User: The target is a DUF4259 domain-containing protein from Corynebacterium.

Target sequence: MSSWDEDIFADEANVDFLDELADLEDEEIVAAVDDACALAVSGEAQTEEEQRNALAAATIAAIWAGAPFSAGEVVEDYPFIRDLAGSGSENLNENALELIEGVEEDYDLEPFIEALS

Starting minibinder sequence: MSEEELRREALEWLFRILIREWFAAYRALRRAEREGASEEVIRFYERLIREIKREMKEVYEELQ

Backbone model:
């Protein structure tokens, strides 16, 4: 069974999302990750694609907050996932935590939850 | 609230709108490509994306 981060980053909607983030400057990436999470928490993420993107954004926020990751090839392809470590905020972490805690699939999410807490 | 504080709030609001429009425009471009849209339509979306990116940079610089 693959890990949560491997699966959520491999989702077809999130491959596109990661490519789009890679076209932004670092500060724009941080803002975009923050906004994706905020949209989902507020109930404004109306499409399945936006909901999947929010889960990837929450996972990126967890990694920035210090969570370990298993998706090494994805992180090599999208270095901002690791390279912007420490760039998040308390507000982003609170939103990301809410989203990760809502995951109903049977994954070991504790490393992400602990990093966001 | 001072005029400077109101202007900053407007810029922060605008930055958030531009981020959302960036992703919406990219999504529209990808859909147009999958559906075989004409080169004219594809170039329209490509131009739109570049314009949104330029505006994001300008707004971000104003917030600094």
């Amino acid at each position: 069974m693959s890990s949560w981060d491997e699966d959520i980053f491999a989702d077809e909607a999130n491959v596109d999302f990661l490519d789009e983030l890679a076209d932004l400057e670092d500060e724009e990436i941080v803002a975009a990750v923050d906004d994706a999470c905020a949209l989902a928490v507020s109930g404004e993420a109306q499409t399945e694609e936006e909901q999947r993107n929010a889960l990837a954004a929450a996972t990126i926020a967890a990694i920035w907050a210090g969570a370990p990751f298993s998706a090494g090839e994805v992180v090599e392809d999208y270095p901002f996932i690791r390279d912007l470590a420490g760039s998040g905020s308390e507000n982003l972490n609170e939103n990301a935590l809410e989203l990760i805690e809502g995951v109903e699939e049977d994954y070991d999410l504790e490393p992400f939850i602990e990093a966001l807490s | 609230m001072s005029e400077e504080e109101l202007r900053r709030e407007a810029l922060e609001w605008l930055f958030r709108i531009l981020i959302r429009e960036w992703f919406a425009a990219y999504r529209a471009l990808r859909r147009a490509e999958r559906e075989g849209a004409s080169e004219e339509v594809i170039r329209f979306y490509e131009r739109l994306i570049r314009e949104i990116k330029r505006e994001m940079k300008e707004v971000y610089e104003e917030l600094q």

Expert: All structures and effects here come from computational predictions, not measurements.

User: What happens to binding if we go with Arg16Trp and Arg20Tyr in the binder?

Expert: Predicted binding gets weaker. Both arginines sit on the binder's first helix and form salt bridges with target Asp35. Trp16 finds no steady contact, Tyr20 only grazes that aspartate, and the binder shifts. Losing the charge pairing is a likely cause.

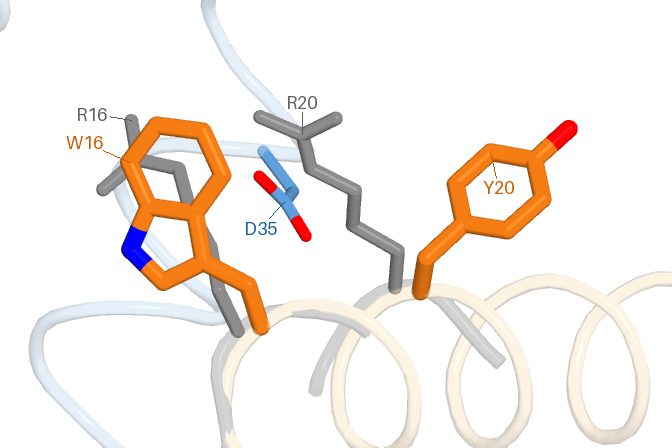
Arg16Trp and Arg20Tyr near target Asp35, with the old binder laid onto the new pose, old side chains gray, new ones orange and target residues blue. Dashes in these pictures mark polar contacts in a single prediction; the text counts only contacts that most of the models share.

User: Is binding better after Arg16Leu and Ile19Trp, or not?

Expert: It's predicted to be far worse. In the baseline, binder Arg16 pairs with target Asp35, and Ile19 rests against target Ala31 and Ala32. The variant has no reliable placement. Leucine removes a charge and tryptophan may be too bulky, but their effects can't be separated.

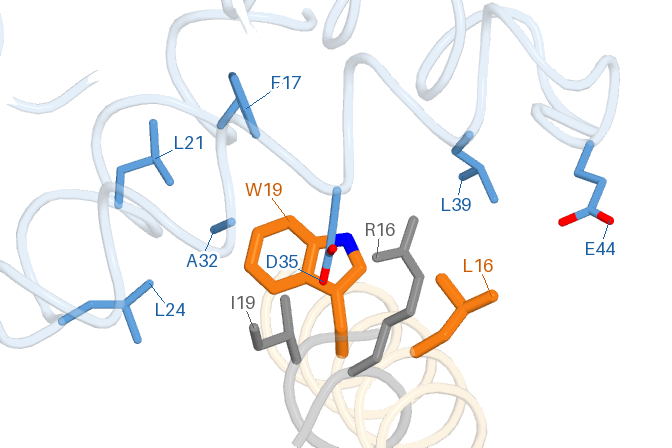
Arg16Leu and Ile19Trp, with target residues including Ala32 and Asp35.

User: Evaluate Arg30Asn with Lys53Arg: better binder, worse binder, or equivalent?

Expert: Worse binder, as modelled. On the first helix, Arg30 forms salt bridges with target Asp16 and Glu20, whereas asparagine only hydrogen-bonds to Glu20. On the second helix, Arg53 keeps lysine's bridge to target Glu28 but loses the one to Glu25. Either loss could matter.

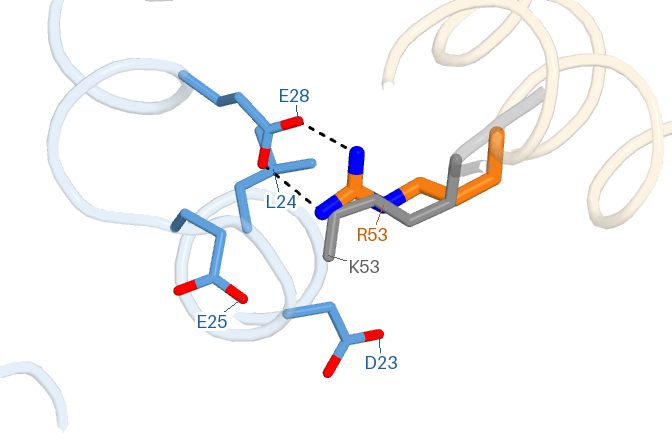
Lys53Arg beside target Leu24, Glu25 and Glu28.

User: Does binding survive Lys53Asn and Tyr60His intact?

Expert: No, it weakens in the prediction. Asn53 gives up lysine's salt bridges and only brushes target Leu24 and Glu28. Further along the second helix, His60 scarcely reaches target Glu27, where tyrosine rests. The shorter side chains probably cover this patch less well, despite new salt bridges elsewhere.

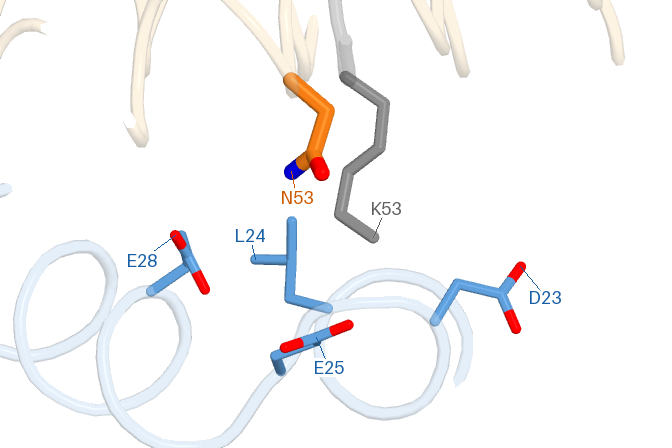
Lys53Asn beside target Leu24, Glu25 and Glu28.

User: Suppose someone swaps in Arg16Tyr and Ile52Leu. Is that an upgrade for binding?

Expert: Yes, a predicted upgrade. Tyr16 trades the salt bridge for packing against target Ala31 and Asp35 and a hydrogen bond to Asp34, contacts that suit a ring with a hydroxyl. Binder position 52 has no steady target contact either way, though it may still contribute. Both mutations enter the baseline.

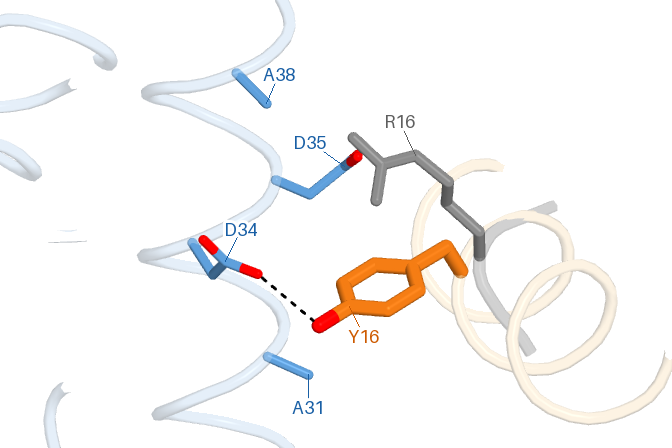
Arg16Tyr beside target Ala31, Asp34 and Asp35.

User: Does Phe15Ile disrupt the binder's association with the target?

Expert: Yes, predicted association is severely disrupted. Phe15, on the first helix, lies against target Glu28 and Ala31, and with isoleucine the binder has no dependable pose. A branched side chain may be a poor substitute for the flat ring.

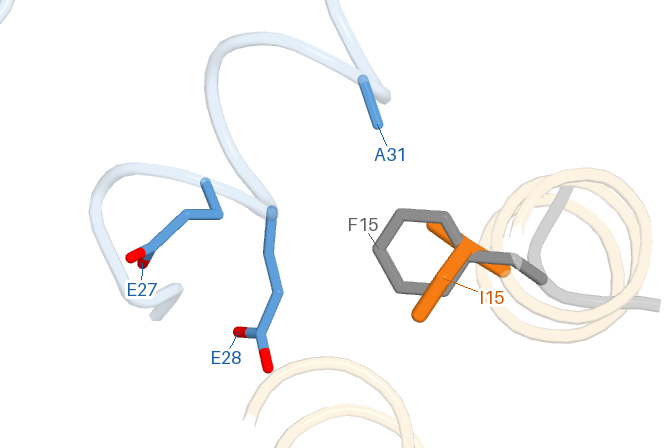
Phe15Ile beside target Glu27, Glu28 and Ala31.

User: What happens to binding with Ile19Phe and Lys53Tyr?

Expert: It's expected to get much weaker, and the bound arrangement becomes uncertain. Phenylalanine may crowd target Ala31 and Ala32, where isoleucine fits, while tyrosine cannot reproduce lysine's salt bridge to target Glu25.

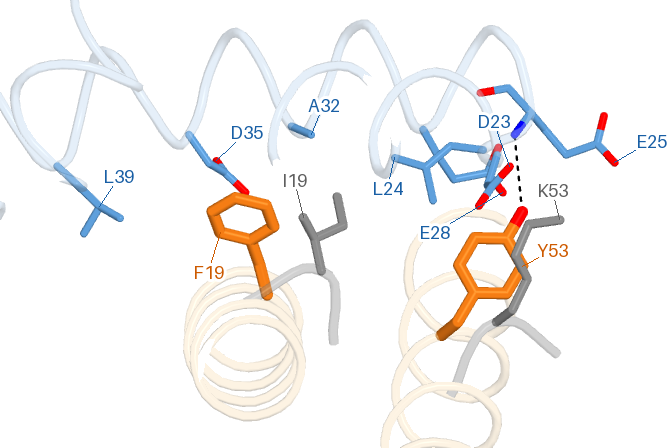
Ile19Phe and Lys53Tyr, with target residues including Glu25, Glu28 and Ala32.

User: Is binding better after Arg30Val and Lys53Arg, or not?

Expert: No, computed binding is far worse. Valine cannot keep Arg30's salt bridges to target Asp16, Glu20 and Glu49, and Arg53 reshapes the charged group beside target Glu25. With no trustworthy pose, the contacts can't say which matters.

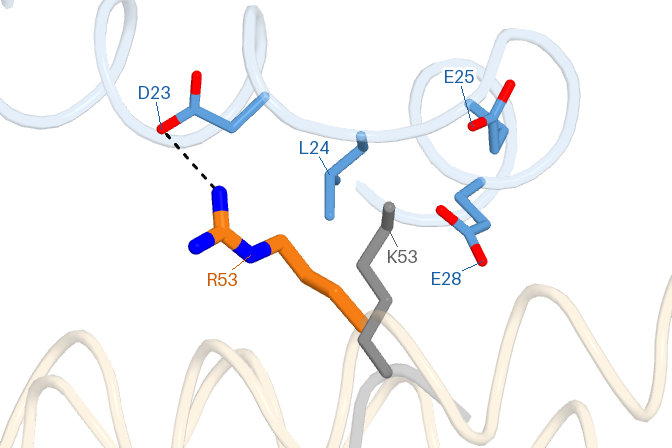
Lys53Arg near target Asp23, Leu24, Glu25 and Glu28.

User: Evaluate Phe15Asn: better, worse, or equivalent?

Expert: A far worse binder, by prediction. The small, polar asparagine loses the ring's contact with target Ala31 and hardly meets Glu28. The binder shifts, and its Tyr16 comes away from target Ala31, Asp34 and Asp35. This suggests that Phe15 helps seat this end of the helix.

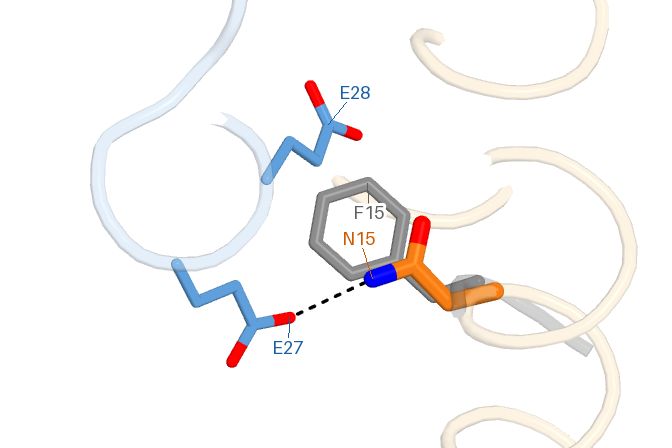
Phe15Asn near target Glu27 and Glu28, with the old binder laid onto the new pose.

User: Does binding survive Tyr16Arg and Met56Ile intact?

Expert: No, it's predicted to weaken sharply. Arg16 forms a salt bridge with target Asp34 but lacks tyrosine's contact with Ala31. On the second helix, Met56 spans target Leu24 and Glu28, while isoleucine reaches only Glu28. Lost hydrophobic packing at either site may explain the drop.

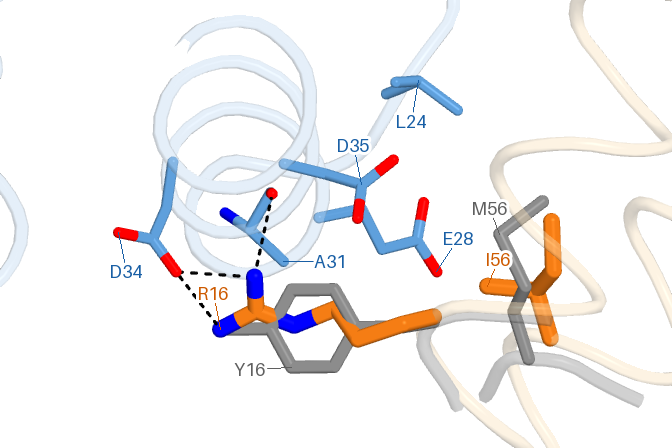
Tyr16Arg and Met56Ile with target Leu24, Glu28, Ala31, Asp34 and Asp35.

User: Suppose someone swaps in Arg30Thr. Is that an upgrade?

Expert: Yes, a computed upgrade, and it joins the baseline. Threonine makes no steady target contact, giving up the salt bridges to target Asp16, Glu20 and Glu49. Meanwhile, binder Arg27 gains packing against target Glu20, and binder Lys53 hydrogen-bonds to the backbone of target Asp23. These adjustments may compensate, but the contacts don't clearly explain the gain.

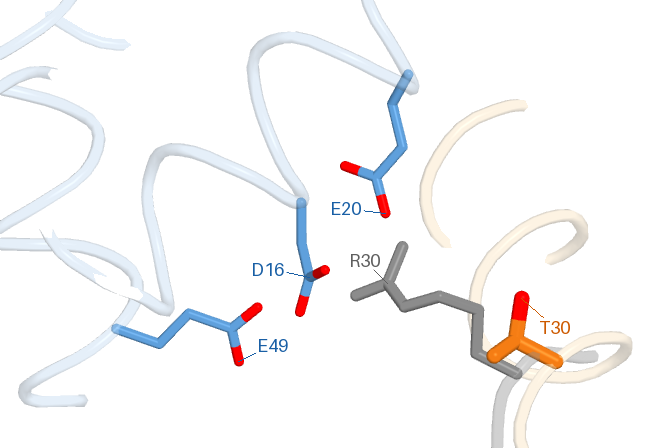
Arg30Thr near target Asp16, Glu20 and Glu49.

User: Do Arg20Tyr and Lys53Ala disrupt association?

Expert: Yes, severely in the prediction, which leaves the pose unresolved. Binder Arg20 lies against target Leu39 and pairs with Asp35, while binder Lys53 lies against target Leu24 and pairs with Glu28. Removing positive charge from both helices probably suits this acidic surface poorly.

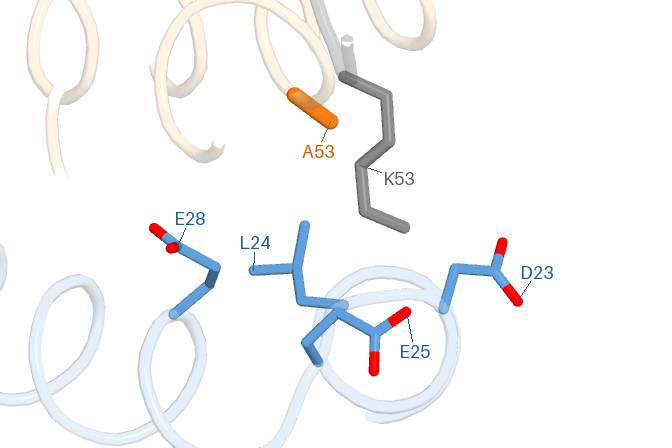
Lys53Ala beside target Asp23, Leu24 and Glu28.

User: What happens if we go with Arg27Lys and Lys53Arg?

Expert: Modelled binding gets much weaker, with no convincing pose. Arg27, on the first helix, bridges to target Glu20 and Glu49 and hydrogen-bonds to target Asn53. Binder Lys53 engages target Asp23 and Glu28. Both mutations preserve charge, so reach and hydrogen-bond geometry seem to matter at one or both sites.

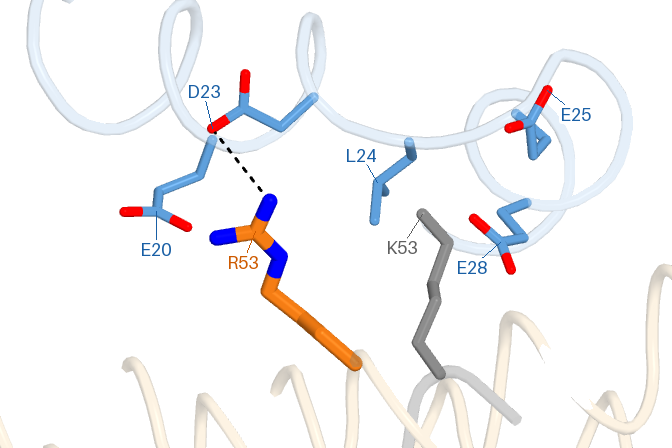
Lys53Arg with target Glu20, Asp23, Leu24 and Glu28.

User: Is binding better after Phe15Tyr and Tyr26Asp, or not?

Expert: No, it's predicted to be far worse, and the binder can't be placed reliably. Tyr15 adds a hydroxyl to the ring beside target Glu28 and Ala31. On the same helix, Asp26 replaces a tyrosine that touches target Glu20 and hydrogen-bonds to Asp23. Repulsion by those acids is plausible, though neither mutation is isolated.

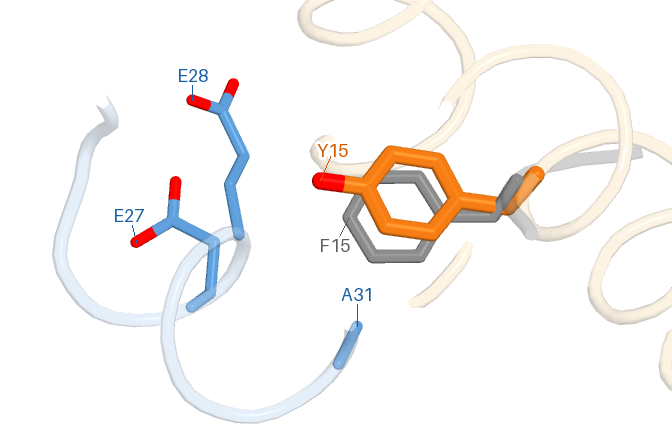
Phe15Tyr near target Glu27, Glu28 and Ala31, with the variant laid onto the earlier pose.

User: Evaluate Trp22Leu with Lys57Leu: better, worse, or equivalent?

Expert: Much worse, as computed, with no clear bound position. Trp22, on the first helix, covers target Glu20, Asp23 and Leu24, while Lys57, on the second, just skims target Glu28. Leucine may offer too little surface at the former site, and it removes a positive charge at the latter.

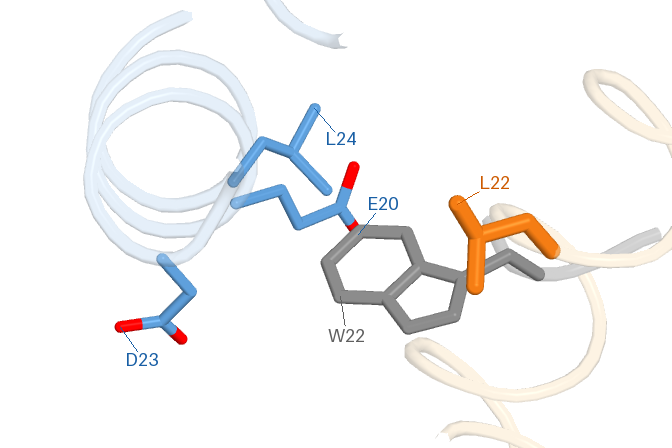
Trp22Leu beside target Glu20, Asp23 and Leu24.

User: Does binding survive Phe15Val intact?

Expert: No, predicted binding weakens greatly, and the pose is uncertain. Valine is hydrophobic but probably too short to cover target Glu28 and Ala31. Together with the isoleucine and asparagine steps, this points to a need for the ring's size and shape.

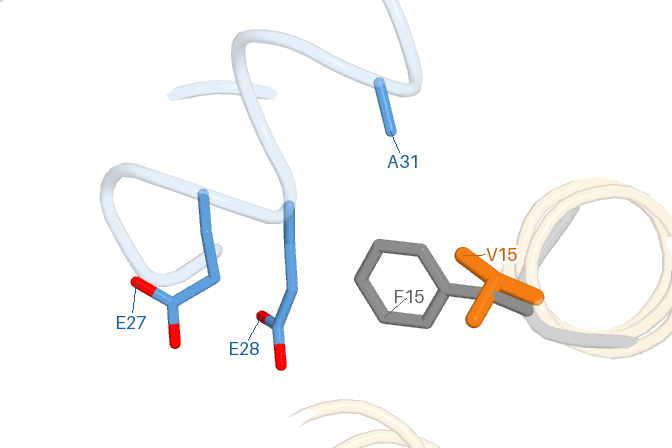
Phe15Val near target Glu27, Glu28 and Ala31, with the variant laid onto the earlier pose.

User: Suppose someone swaps in Tyr16Arg and Val41Glu. Is that an upgrade?

Expert: No, more of a wash in the prediction, so the baseline stays. Arg16 exchanges tyrosine's contacts with target Ala31 and Asp34 for a salt bridge to Asp35. Position 41, on the second helix, has no steady target contact with either residue. Arginine thus seems tolerable, hinting that Met56Ile drives the earlier drop, although the baselines differ.

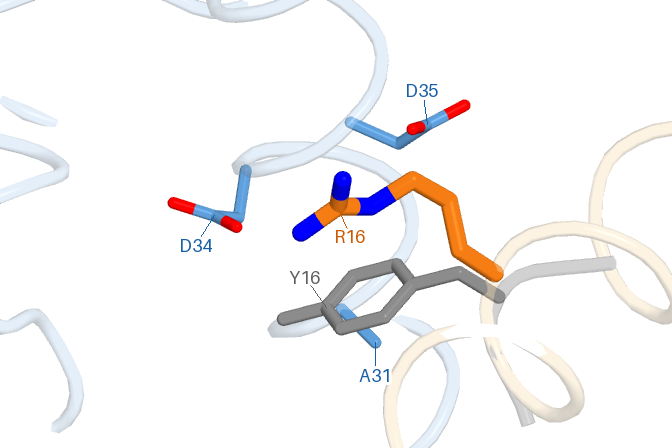
Tyr16Arg beside target Ala31, Asp34 and Asp35.

User: Do Trp22Tyr and Thr30Arg disrupt association?

Expert: No, association is predicted to improve, and both carry forward. Tyr22 loses tryptophan's contact with target Asp23 but keeps Glu20 and Leu24, adding a hydrogen bond to the Glu20 backbone. Arg30 restores its bridges to target Asp16, Glu20 and Glu49. Since removing that arginine helps in an earlier step, tyrosine may be the useful change, but this step doesn't isolate it.

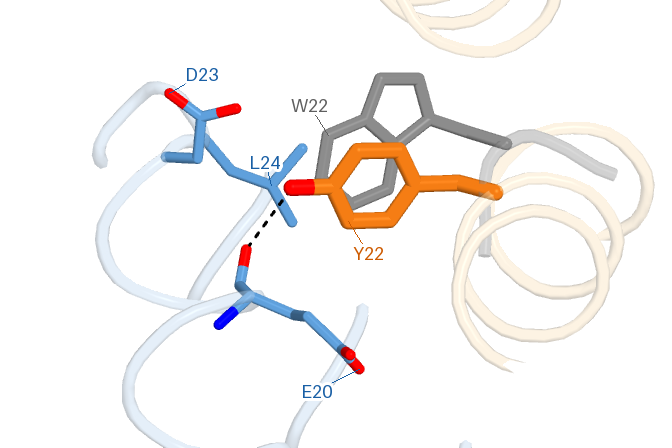
Trp22Tyr beside target Glu20, Asp23 and Leu24.

User: What happens to binding with Tyr26Gly and Lys57Arg?

Expert: It improves in the prediction, and both enter the baseline. Gly26 loses the hydrogen bond to target Asp23 and most contact with Glu20. Arg57 settles against target Glu25 and forms a salt bridge with Glu28, which lysine only skims. Arginine's reach may outweigh the lost ring, though either mutation could contribute.

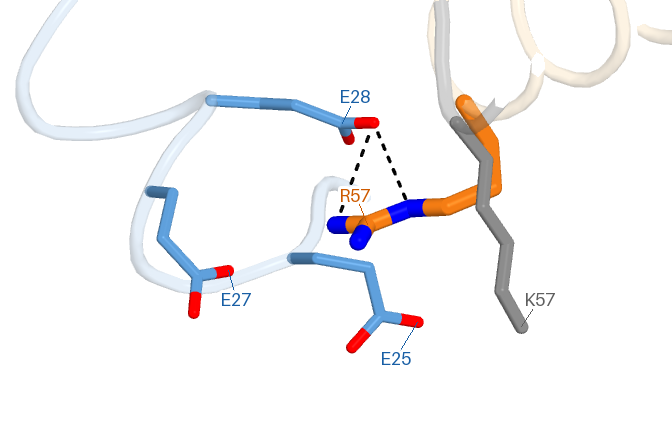
Lys57Arg beside target Glu25, Glu27 and Glu28.

User: Which design is best overall?

Expert: The current baseline, with a confidently modelled interface and far better predicted binding than the start. It carries Arg16Tyr, Trp22Tyr, Tyr26Gly, Ile52Leu and Lys57Arg.

Final sequence: MSEEELRREALEWLFYILIREYFAAGRALRRAEREGASEEVIRFYERLIRELKREMREVYEELQ

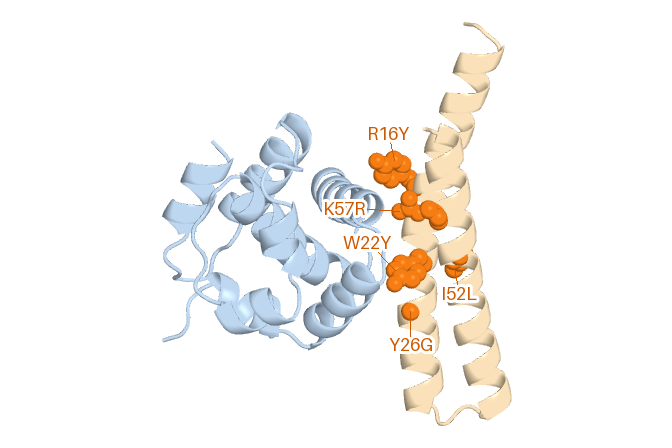
The final complex, with the target pale blue, the binder pale orange and side chains that differ from the start as orange spheres.

User: What does this target want from a binder?

Expert: The predictions favor a well-fitted hydrophobic center bordered by positive charges. The clearest preference is for binder Phe15, against target Glu28 and Ala31. Binder Ile19 covers target Ala31 and Ala32, and binder Tyr22 and Met56 meet target Leu24. Binder Phe23, never varied, rests against target Phe17 and Leu21.

Around that center, the favored design pairs binder Arg20 with target Asp35, Arg27 with target Glu50, Lys53 with target Asp23, and Arg57 with target Glu28. There is some latitude in the binder: position 16 can take tyrosine or arginine, 30 can take threonine or arginine, and 26 can be glycine, at least alongside Arg57.

The predictions disfavor isoleucine, valine or asparagine at binder position 15. Less certainly, because the evidence comes from paired mutations, they also disfavor bulky rings at 19, tyrosine at 20, leucine at 22, an acid at 26, lysine at 27, isoleucine at 56, and replacing Lys53, even with arginine.